# A nanobody against a DUF2849 domain protein

The surface covered by this nanobody combined short strands, loops bearing hydrophobic side chains, and a charged helical patch. It belonged to a DUF2849 domain-containing protein from Alphaproteobacteria.

Target sequence: MKTITANRLVDGDVVWLGHNGEWVEFVEAAWILNTDEDMTSALDFAKAGEDKQYVLGTYAIDLELKDGHLQPKSLKERIRAQGPTTRLDLGKQAERHLRSA

Starting nanobody: EVQLVESGGGLVQPGGSLTLSCAASGSIPSILMLAWYRQAPGKKRELVAGITSSGKLYYMDSVKGRFTISRDNAKNSVYLQMNSLRAEDTAVYYCAAFLFLPGEDYFLSIYWGQGTLVTVSS

Here is the predicted structure of the unmutated complex.
Amino acid sequence: MKTITANRLVDGDVVWLGHNGEWVEFVEAAWILNTDEDMTSALDFAKAGEDKQYVLGTYAIDLELKDGHLQPKSLKERIRAQGPTTRLDLGKQAERHLRSA
Amino acid sequence: EVQLVESGGGLVQPGGSLTLSCAASGSIPSILMLAWYRQAPGKKRELVAGITSSGKLYYMDSVKGRFTISRDNAKNSVYLQMNSLRAEDTAVYYCAAFLFLPGEDYFLSIYWGQGTLVTVSS
Repeated sequence: MKTITANRLVDGDVVWLGHNGEWVEFVEAAWILNTDEDMTSALDFAKAGEDKQYVLGTYAIDLELKDGHLQPKSLKERIRAQGPTTRLDLGKQAERHLRSA
Repeated sequence: EVQLVESGGGLVQPGGSLTLSCAASGSIPSILMLAWYRQAPGKKRELVAGITSSGKLYYMDSVKGRFTISRDNAKNSVYLQMNSLRAEDTAVYYCAAFLFLPGEDYFLSIYWGQGTLVTVSS
């Protein structure tokens, strides 16, 4: 399972490619790219986002399901997605608690 | 590891000028973009200006024509020349470096400086 990640240019925040070419702020909403056709479409959306100066540094990452949650396979990408594991008051993990309340 | 050291902030009157500097040091991998962001009290952080490794320039609309970003690759430094400063330019200015780190996996990192305060007040 794969998706595309980038940084949003206006504020530097971490984003993932969602369905229909939208950029989402939480990896759980990311578009899961299961086929070569999905990947081709996703790369076109990624290029468009860079061309219109919405995002910077688009690249593919591997995803996994853990306990019903979509998350990056690599630790470094999990830290991008959630924040440092030793500081739960930092990063998107802190933002998620505020938004889901 | 990359360290960013900002300087050049201060108090200035409206219509005045300042030059912000940011020096990058340490192990510096592939730089995608060097940028200045700012955050005013009670506001979200916003991009002010950026310069990519290929030389492409970004400016927010309200600073276009007044601010100039430039880069010195030999010194690994980025500069922000701020002219015709206005009260609304008052903020903490942060240097940011968007880097692809070397290693087994391709990985985008953002490093932030400590911030330098710019106050525009009569």

At the start, the binder's CDR1 and CDR2 lay against target L9, Q53 and L56, while its framework held the target loop from L9 to D11. CDR3 ran across target N7 and Y59 to the helical residues K76, E77 and R80.

All structures and outcomes here were computed, and none was measured in an experiment. Each candidate was built on and compared with the best design so far, called the template.

## 1. L32Q + F100M

Binder L32 in CDR1 had rested on target L56, and F100 in CDR3 on target G57 and Y59. Per the model, binding after these mutations moved downward relative to the template. No reliable pose emerged, so the new contacts were unknown. A polar amide beside a leucine, or the loss of a ring beside a tyrosine, may have been responsible.

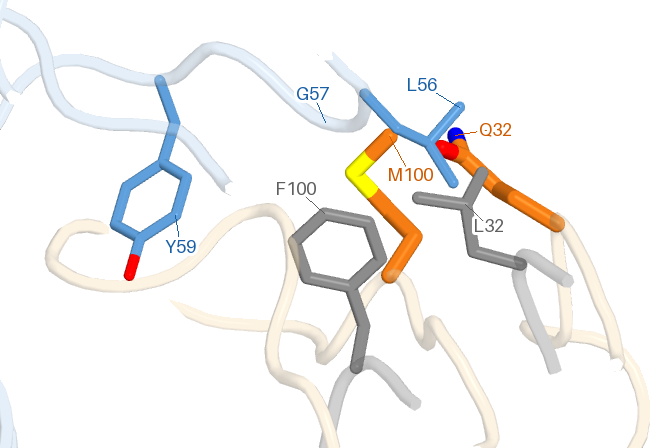
Close-up of F100M and L32Q, with old side chains in gray, new ones in orange, and target L56, G57 and Y59 in blue. Throughout, dashed lines are the polar contacts of just the one model drawn; a bond that most other predictions lack is treated as absent in the text.

## 2. Y58Q + F98L

Binder Y58 in CDR2 had touched target L9 and Q53, while F98 in CDR3 lay against target N7 and L56. In predicted binding, the advantage went to the template. The candidate could not be placed with confidence. Removing two aromatic rings may have left too little surface against the target.

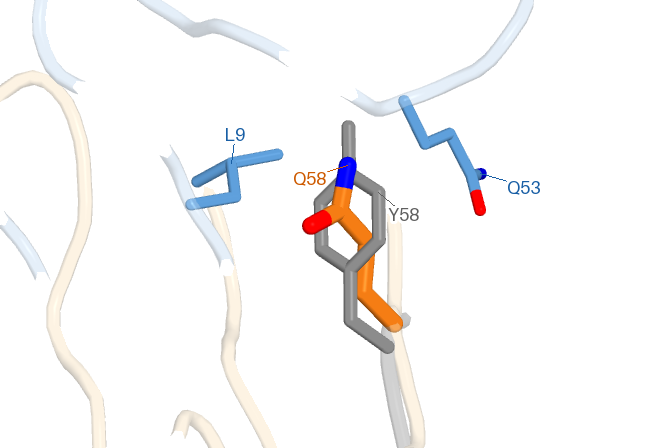
Y58Q is shown with target L9 and Q53.

## 3. L32E + I110Y

Binder L32 had contacted target L56, and I110 in CDR3 had sat against target N7 and G12. With L32E + I110Y, predicted binding weakened. The resulting pose was uncertain. Plausible costs were a carboxylate next to a hydrophobic side chain and a bulky ring where isoleucine had fitted.

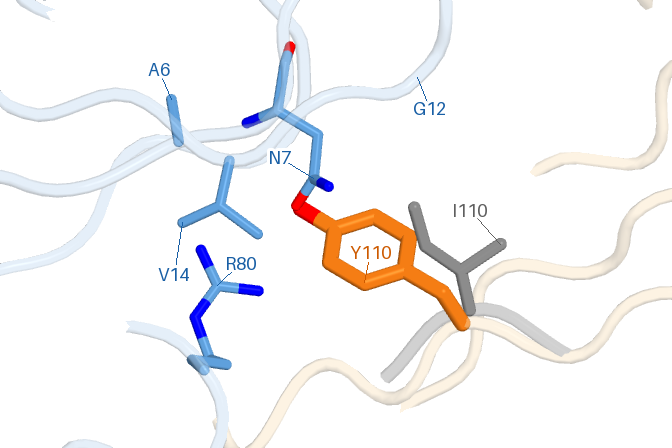
I110Y is laid onto the template's pose, near target N7, G12, V14 and R80.

## 4. F107R + L108I

In CDR3, F107 had lain against target K76, E77 and R80. Its neighbor L108 had touched target N7, G57 and Y59, with its backbone hydrogen-bonded to target Y59 and R80. With the mutations in place, the binder was predicted to underperform the template. No dependable pose was found. Arginine may have been repelled by the target's lysine and arginine, and the β-branched isoleucine may have disturbed the backbone bonds.

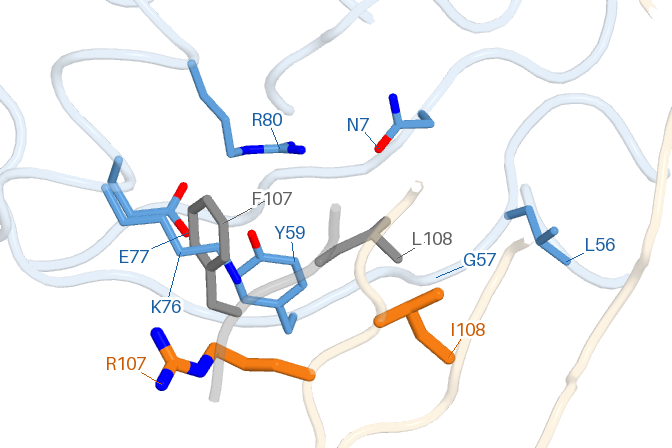
L108I and F107R are shown with target N7, Y59, K76, E77 and R80.

## 5. F107Y + L108T

These mutations added a hydroxyl to the binder ring facing target K76, E77 and R80, and put threonine in place of the leucine on target N7, G57 and Y59. Modelled binding fell relative to the template. The new contacts could not be established. Tyrosine preserved the ring, so the smaller, polar threonine was a plausible cause, although the hydroxyl could not be excluded.

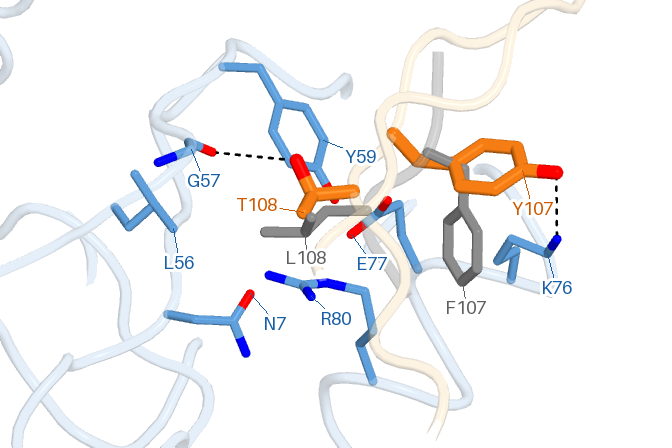
L108T and F107Y appear beside target N7, Y59, K76, E77 and R80.

## 6. F98R + Y106D

Binder F98 had covered target N7 and L56, and Y106, also in CDR3, had leaned on target Y59. The computed binding comparison favored the template. The candidate had no well-defined pose. Both mutations replaced rings with charged groups, which may have been costly to bury against uncharged partners.

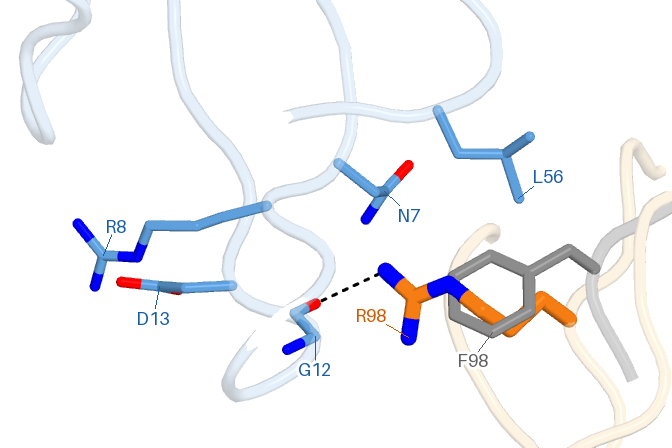
F98R is shown among target N7, R8, G12, D13 and L56.

## 7. M33W + Y106R

Binder M33 in CDR1 had bridged target L9 and L56, and Y106 had met target Y59. With M33W + Y106R, predicted binding held about steady, and the template was kept.

Each new side chain retained the old one's partners. Elsewhere, binder Y58 left target L9, binder F100 left target G57, and binder L108 lost its backbone hydrogen bond to target Y59. The new side chains seemed to be tolerated, with any benefit perhaps offset by those losses.

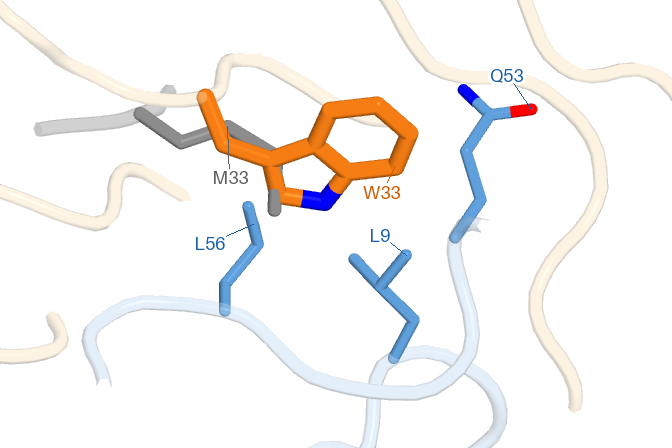
M33W is shown with target L9, Q53 and L56.

## 8. Y58I + Y106P

The binder's Y58 had contacted target L9 and Q53, and its Y106 had contacted target Y59. With Y58I + Y106P in place, the binder was predicted to outbind the template by a wide margin. This candidate became the template.

Binder I58 kept only target Q53, P106 still lay against target Y59, and binder F100 lost target G57. These contacts did not explain the gain. Proline restricts the backbone and may have held CDR3 in a suitable shape, but its effect could not be separated from that of the isoleucine.

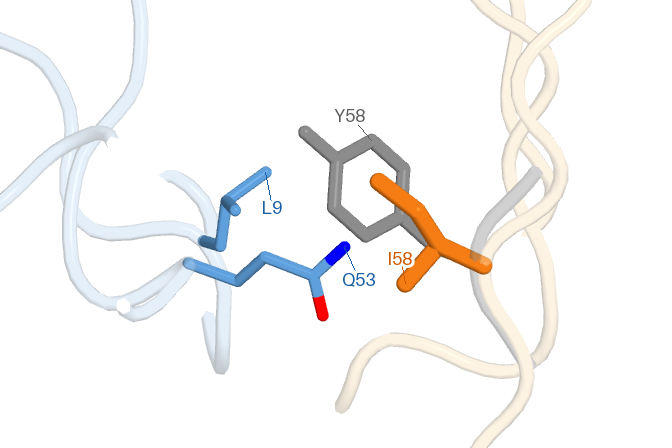
Y58I appears beside target L9 and Q53.

## 9. F107L + L108G

In the new template, binder F107 lay on target K76, E77 and R80. Binder L108 touched target N7 and Y59 and made backbone hydrogen bonds to target Y59 and R80. Per the model, binding after the mutations dropped sharply. No trustworthy pose remained. Losing the ring and the neighboring side chain probably reduced packing, and glycine may also have loosened the loop.

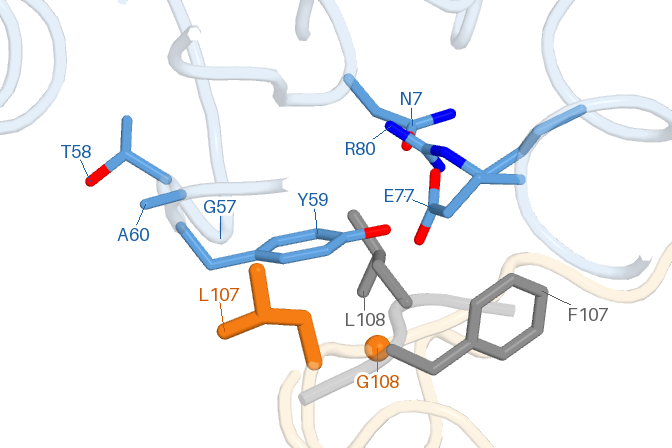
L108G and F107L are laid onto the template's pose, with target N7, Y59, E77 and R80.

## 10. M33T + F100I

Binder M33 had reached target L9 and L56, while F100 had rested on target Y59. In predicted binding, the template held a large advantage. The candidate's placement was too uncertain to assign contacts. Both replacements were shorter and β-branched, so they may have fallen short of their partners.

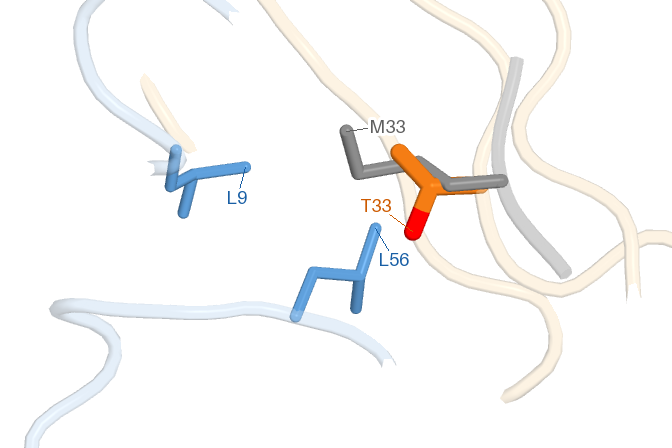
M33T is shown with target L9 and L56.

## 11. L32Y + F107G

Binder L32 had touched target L56, and F107 had covered target K76, E77 and R80. With L32Y + F107G, modelled binding weakened greatly.

Y32 stayed on target L56, but G107 only grazed target Y59 and K76, and binder P106 came away from target Y59. New contacts from binder I58 to target L9 and binder D105 to target K76 did not compensate. Uncovering the helical patch seemed the likelier cause, since a ring can lie along the nonpolar stems of charged side chains and glycine cannot.

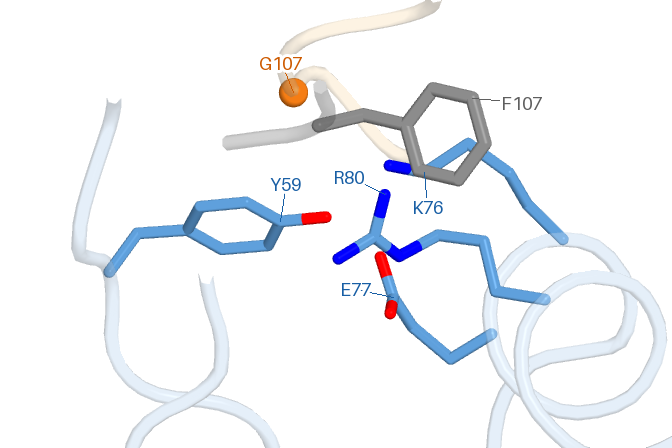
F107G is shown with target Y59, K76, E77 and R80.

## 12. M33V + F98Y

Binder M33 and F98 had shared target L56, with the former also on target L9 and the latter on target N7. With both mutations in place, the binder was expected to fall far short of the template. The model offered no reliable arrangement. Valine may have lacked methionine's reach, or the added hydroxyl may have found neither room nor a partner.

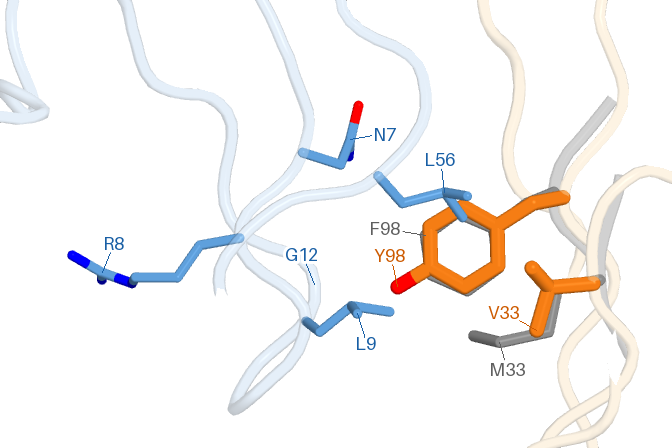
F98Y and M33V appear with target N7, R8, L9, G12 and L56.

## 13. F100H + F107K

The binder's F100 had met target Y59, and its F107 had met target K76, E77 and R80. Computed binding moved steeply downward from that of the template.

H100 made no lasting contact, and K107 lay against target Y59 instead of the helix. Binder L32 lost target L56, and binder L108 lost its backbone bond to target R80. Binder D105 gained hydrogen bonds to target S74 and K76 and rested against the latter. Those additions apparently could not replace the aromatic packing, and the helix's positive charges may have deflected the lysine.

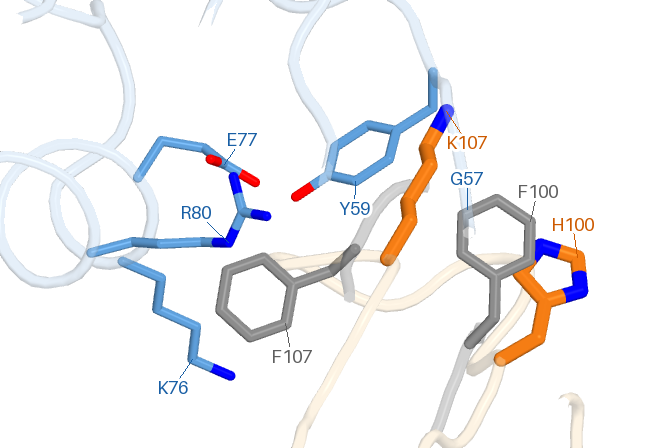
F107K and F100H are shown with target G57, Y59, K76, E77 and R80.

## 14. P106S + L108F

Binder P106 had sat on target Y59. Binder L108 had touched target N7 and Y59, with backbone bonds to target Y59 and R80. The predicted binding comparison went heavily to the template.

S106 only brushed target Y59, and F108 lay on target G57 and Y59 without the backbone bonds. Binder F100 also lost target Y59, and binder F107 lost target E77 and R80. The spread of these losses suggested that a freer backbone, a bulkier side chain, or both had shifted CDR3.

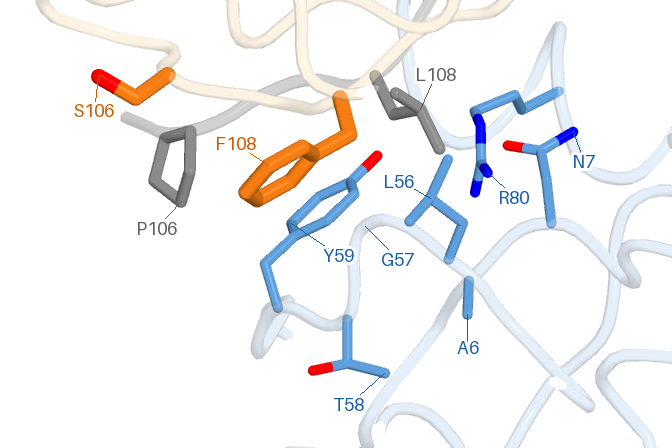
L108F and P106S appear with target N7, G57, Y59 and R80.

## 15. K56L + F107R

Binder K56 in CDR2 had made only glancing contact with target Q53, whereas F107 had lain on target K76, E77 and R80. With K56L + F107R, predicted binding weakened severely. The pose was unresolved. Given the marginal role of binder K56, the likelier cause was the exchange of a ring for a positive charge beside the helix.

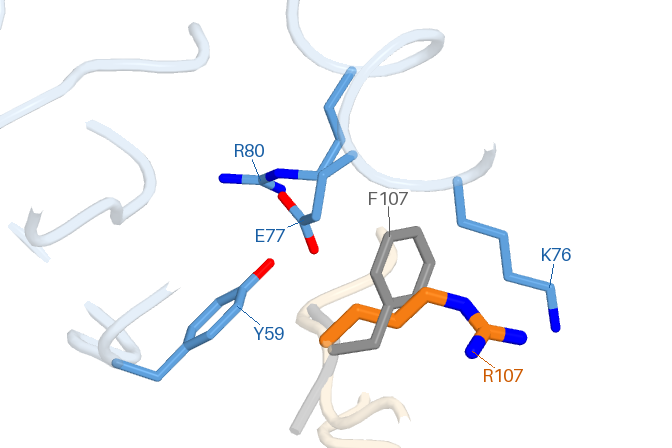
F107R is shown beside target Y59, K76, E77 and R80.

## 16. L32E + F107Y

Binder L32 had rested on target L56, and F107 on target K76, E77 and R80. With these mutations in place, the modelled binder greatly underperformed the template. No convincing pose was obtained. A charge beside target L56 or a hydroxyl crowding the helix could have been responsible. Each mutation had appeared in an earlier unfavorable pair, but neither was tested alone.

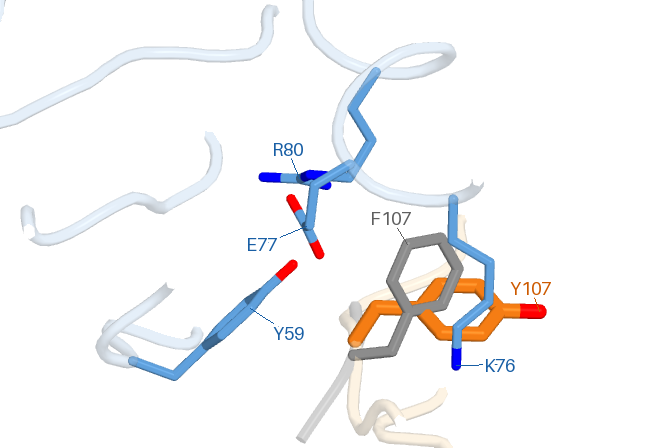
F107Y is shown with target Y59, K76, E77 and R80.

## 17. T52L + I110V

Binder T52 in CDR2 had no consistent target contact, and I110 only skimmed target N7 and G12 in this template. Per the model, binding after T52L + I110V moved upward, and the candidate became the template.

L52 lightly touched target Q53 and L56, and V110 just reached target N7. Binder F98 gained target G12, while binder L108 lost target N7. The smaller valine may have let binder F98 settle closer, or the leucine may have extended the hydrophobic cover near target L56. Neither mutation could be credited alone.

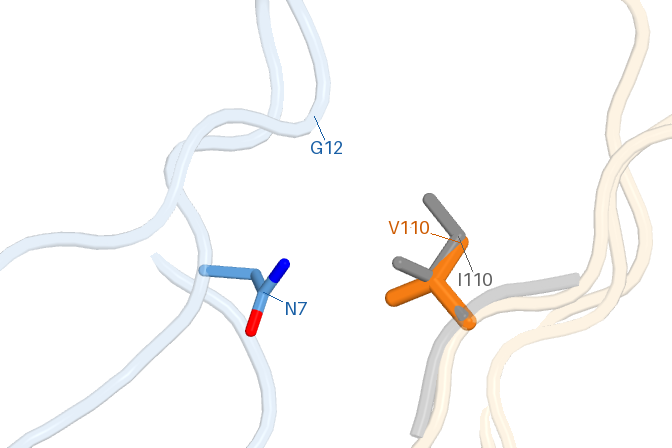
I110V appears with target N7 and G12.

## 18. P106N + L108N

Binder P106 had contacted target Y59. Binder L108 had lain on target G57 and Y59, with backbone bonds to target Y59 and R80. In computed binding, the advantage stayed with the template.

N106 only grazed target Y59 and E77. N108 kept the packing and backbone bond with target Y59 and added hydrogen bonds to target N7 and the backbone of target G57. However, the bond to target R80 disappeared, and binder F107 lost target E77 and R80. The new polar contacts probably did not repay the cost of shedding water and loosening the hold on the helix.

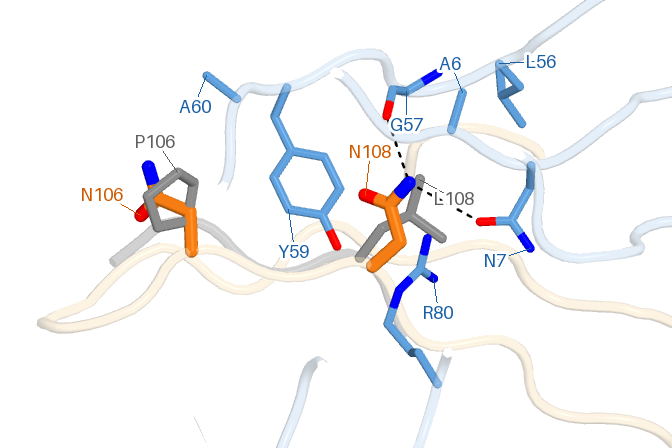
L108N and P106N are shown with target N7, G57, Y59 and R80.

## The final design and what the target wants

The best design was candidate 17, which carried T52L + Y58I + Y106P + I110V. Its predicted binding was far better than that of the start, and its interface was modelled with moderate confidence.

Final sequence: EVQLVESGGGLVQPGGSLTLSCAASGSIPSILMLAWYRQAPGKKRELVAGILSSGKLIYMDSVKGRFTISRDNAKNSVYLQMNSLRAEDTAVYYCAAFLFLPGEDPFLSVYWGQGTLVTVSS

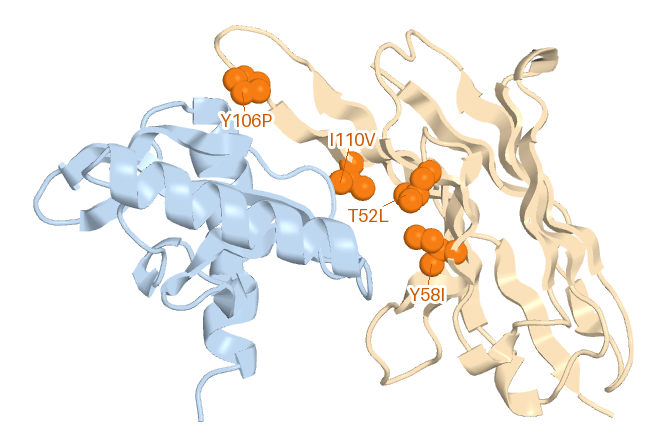
The whole final complex is shown with the target in pale blue, the binder in pale orange, and the side chains changed from the start as orange spheres.

The predictions favored a CDR3 with phenylalanine at 107 against target K76, E77 and R80, and leucine at 108 with its backbone bonded to target Y59 and R80. Every candidate that altered either position fared worse. They also favored phenylalanines at binder 98 and 100, facing target N7 and Y59 respectively, and hydrophobic side chains at binder 32 and 33 over target L56. Position 33, which also reached target L9, seemed to need length, as in methionine or tryptophan. Framework Y37 and L47 hydrogen-bonded to the target backbone at L9 and V10, and framework K44 sat near the like charge of target R99, but none of these was varied.

The predicted gains came from around this core, with isoleucine at binder 58 paired with proline at 106, and leucine at 52 paired with valine at 110. Because all mutations came in pairs, preferences at single positions remained inferences. Overall, the predictions favored keeping the core nonpolar and closely fitted, and avoiding charges, small polar residues and glycine there, even where they brought new hydrogen bonds.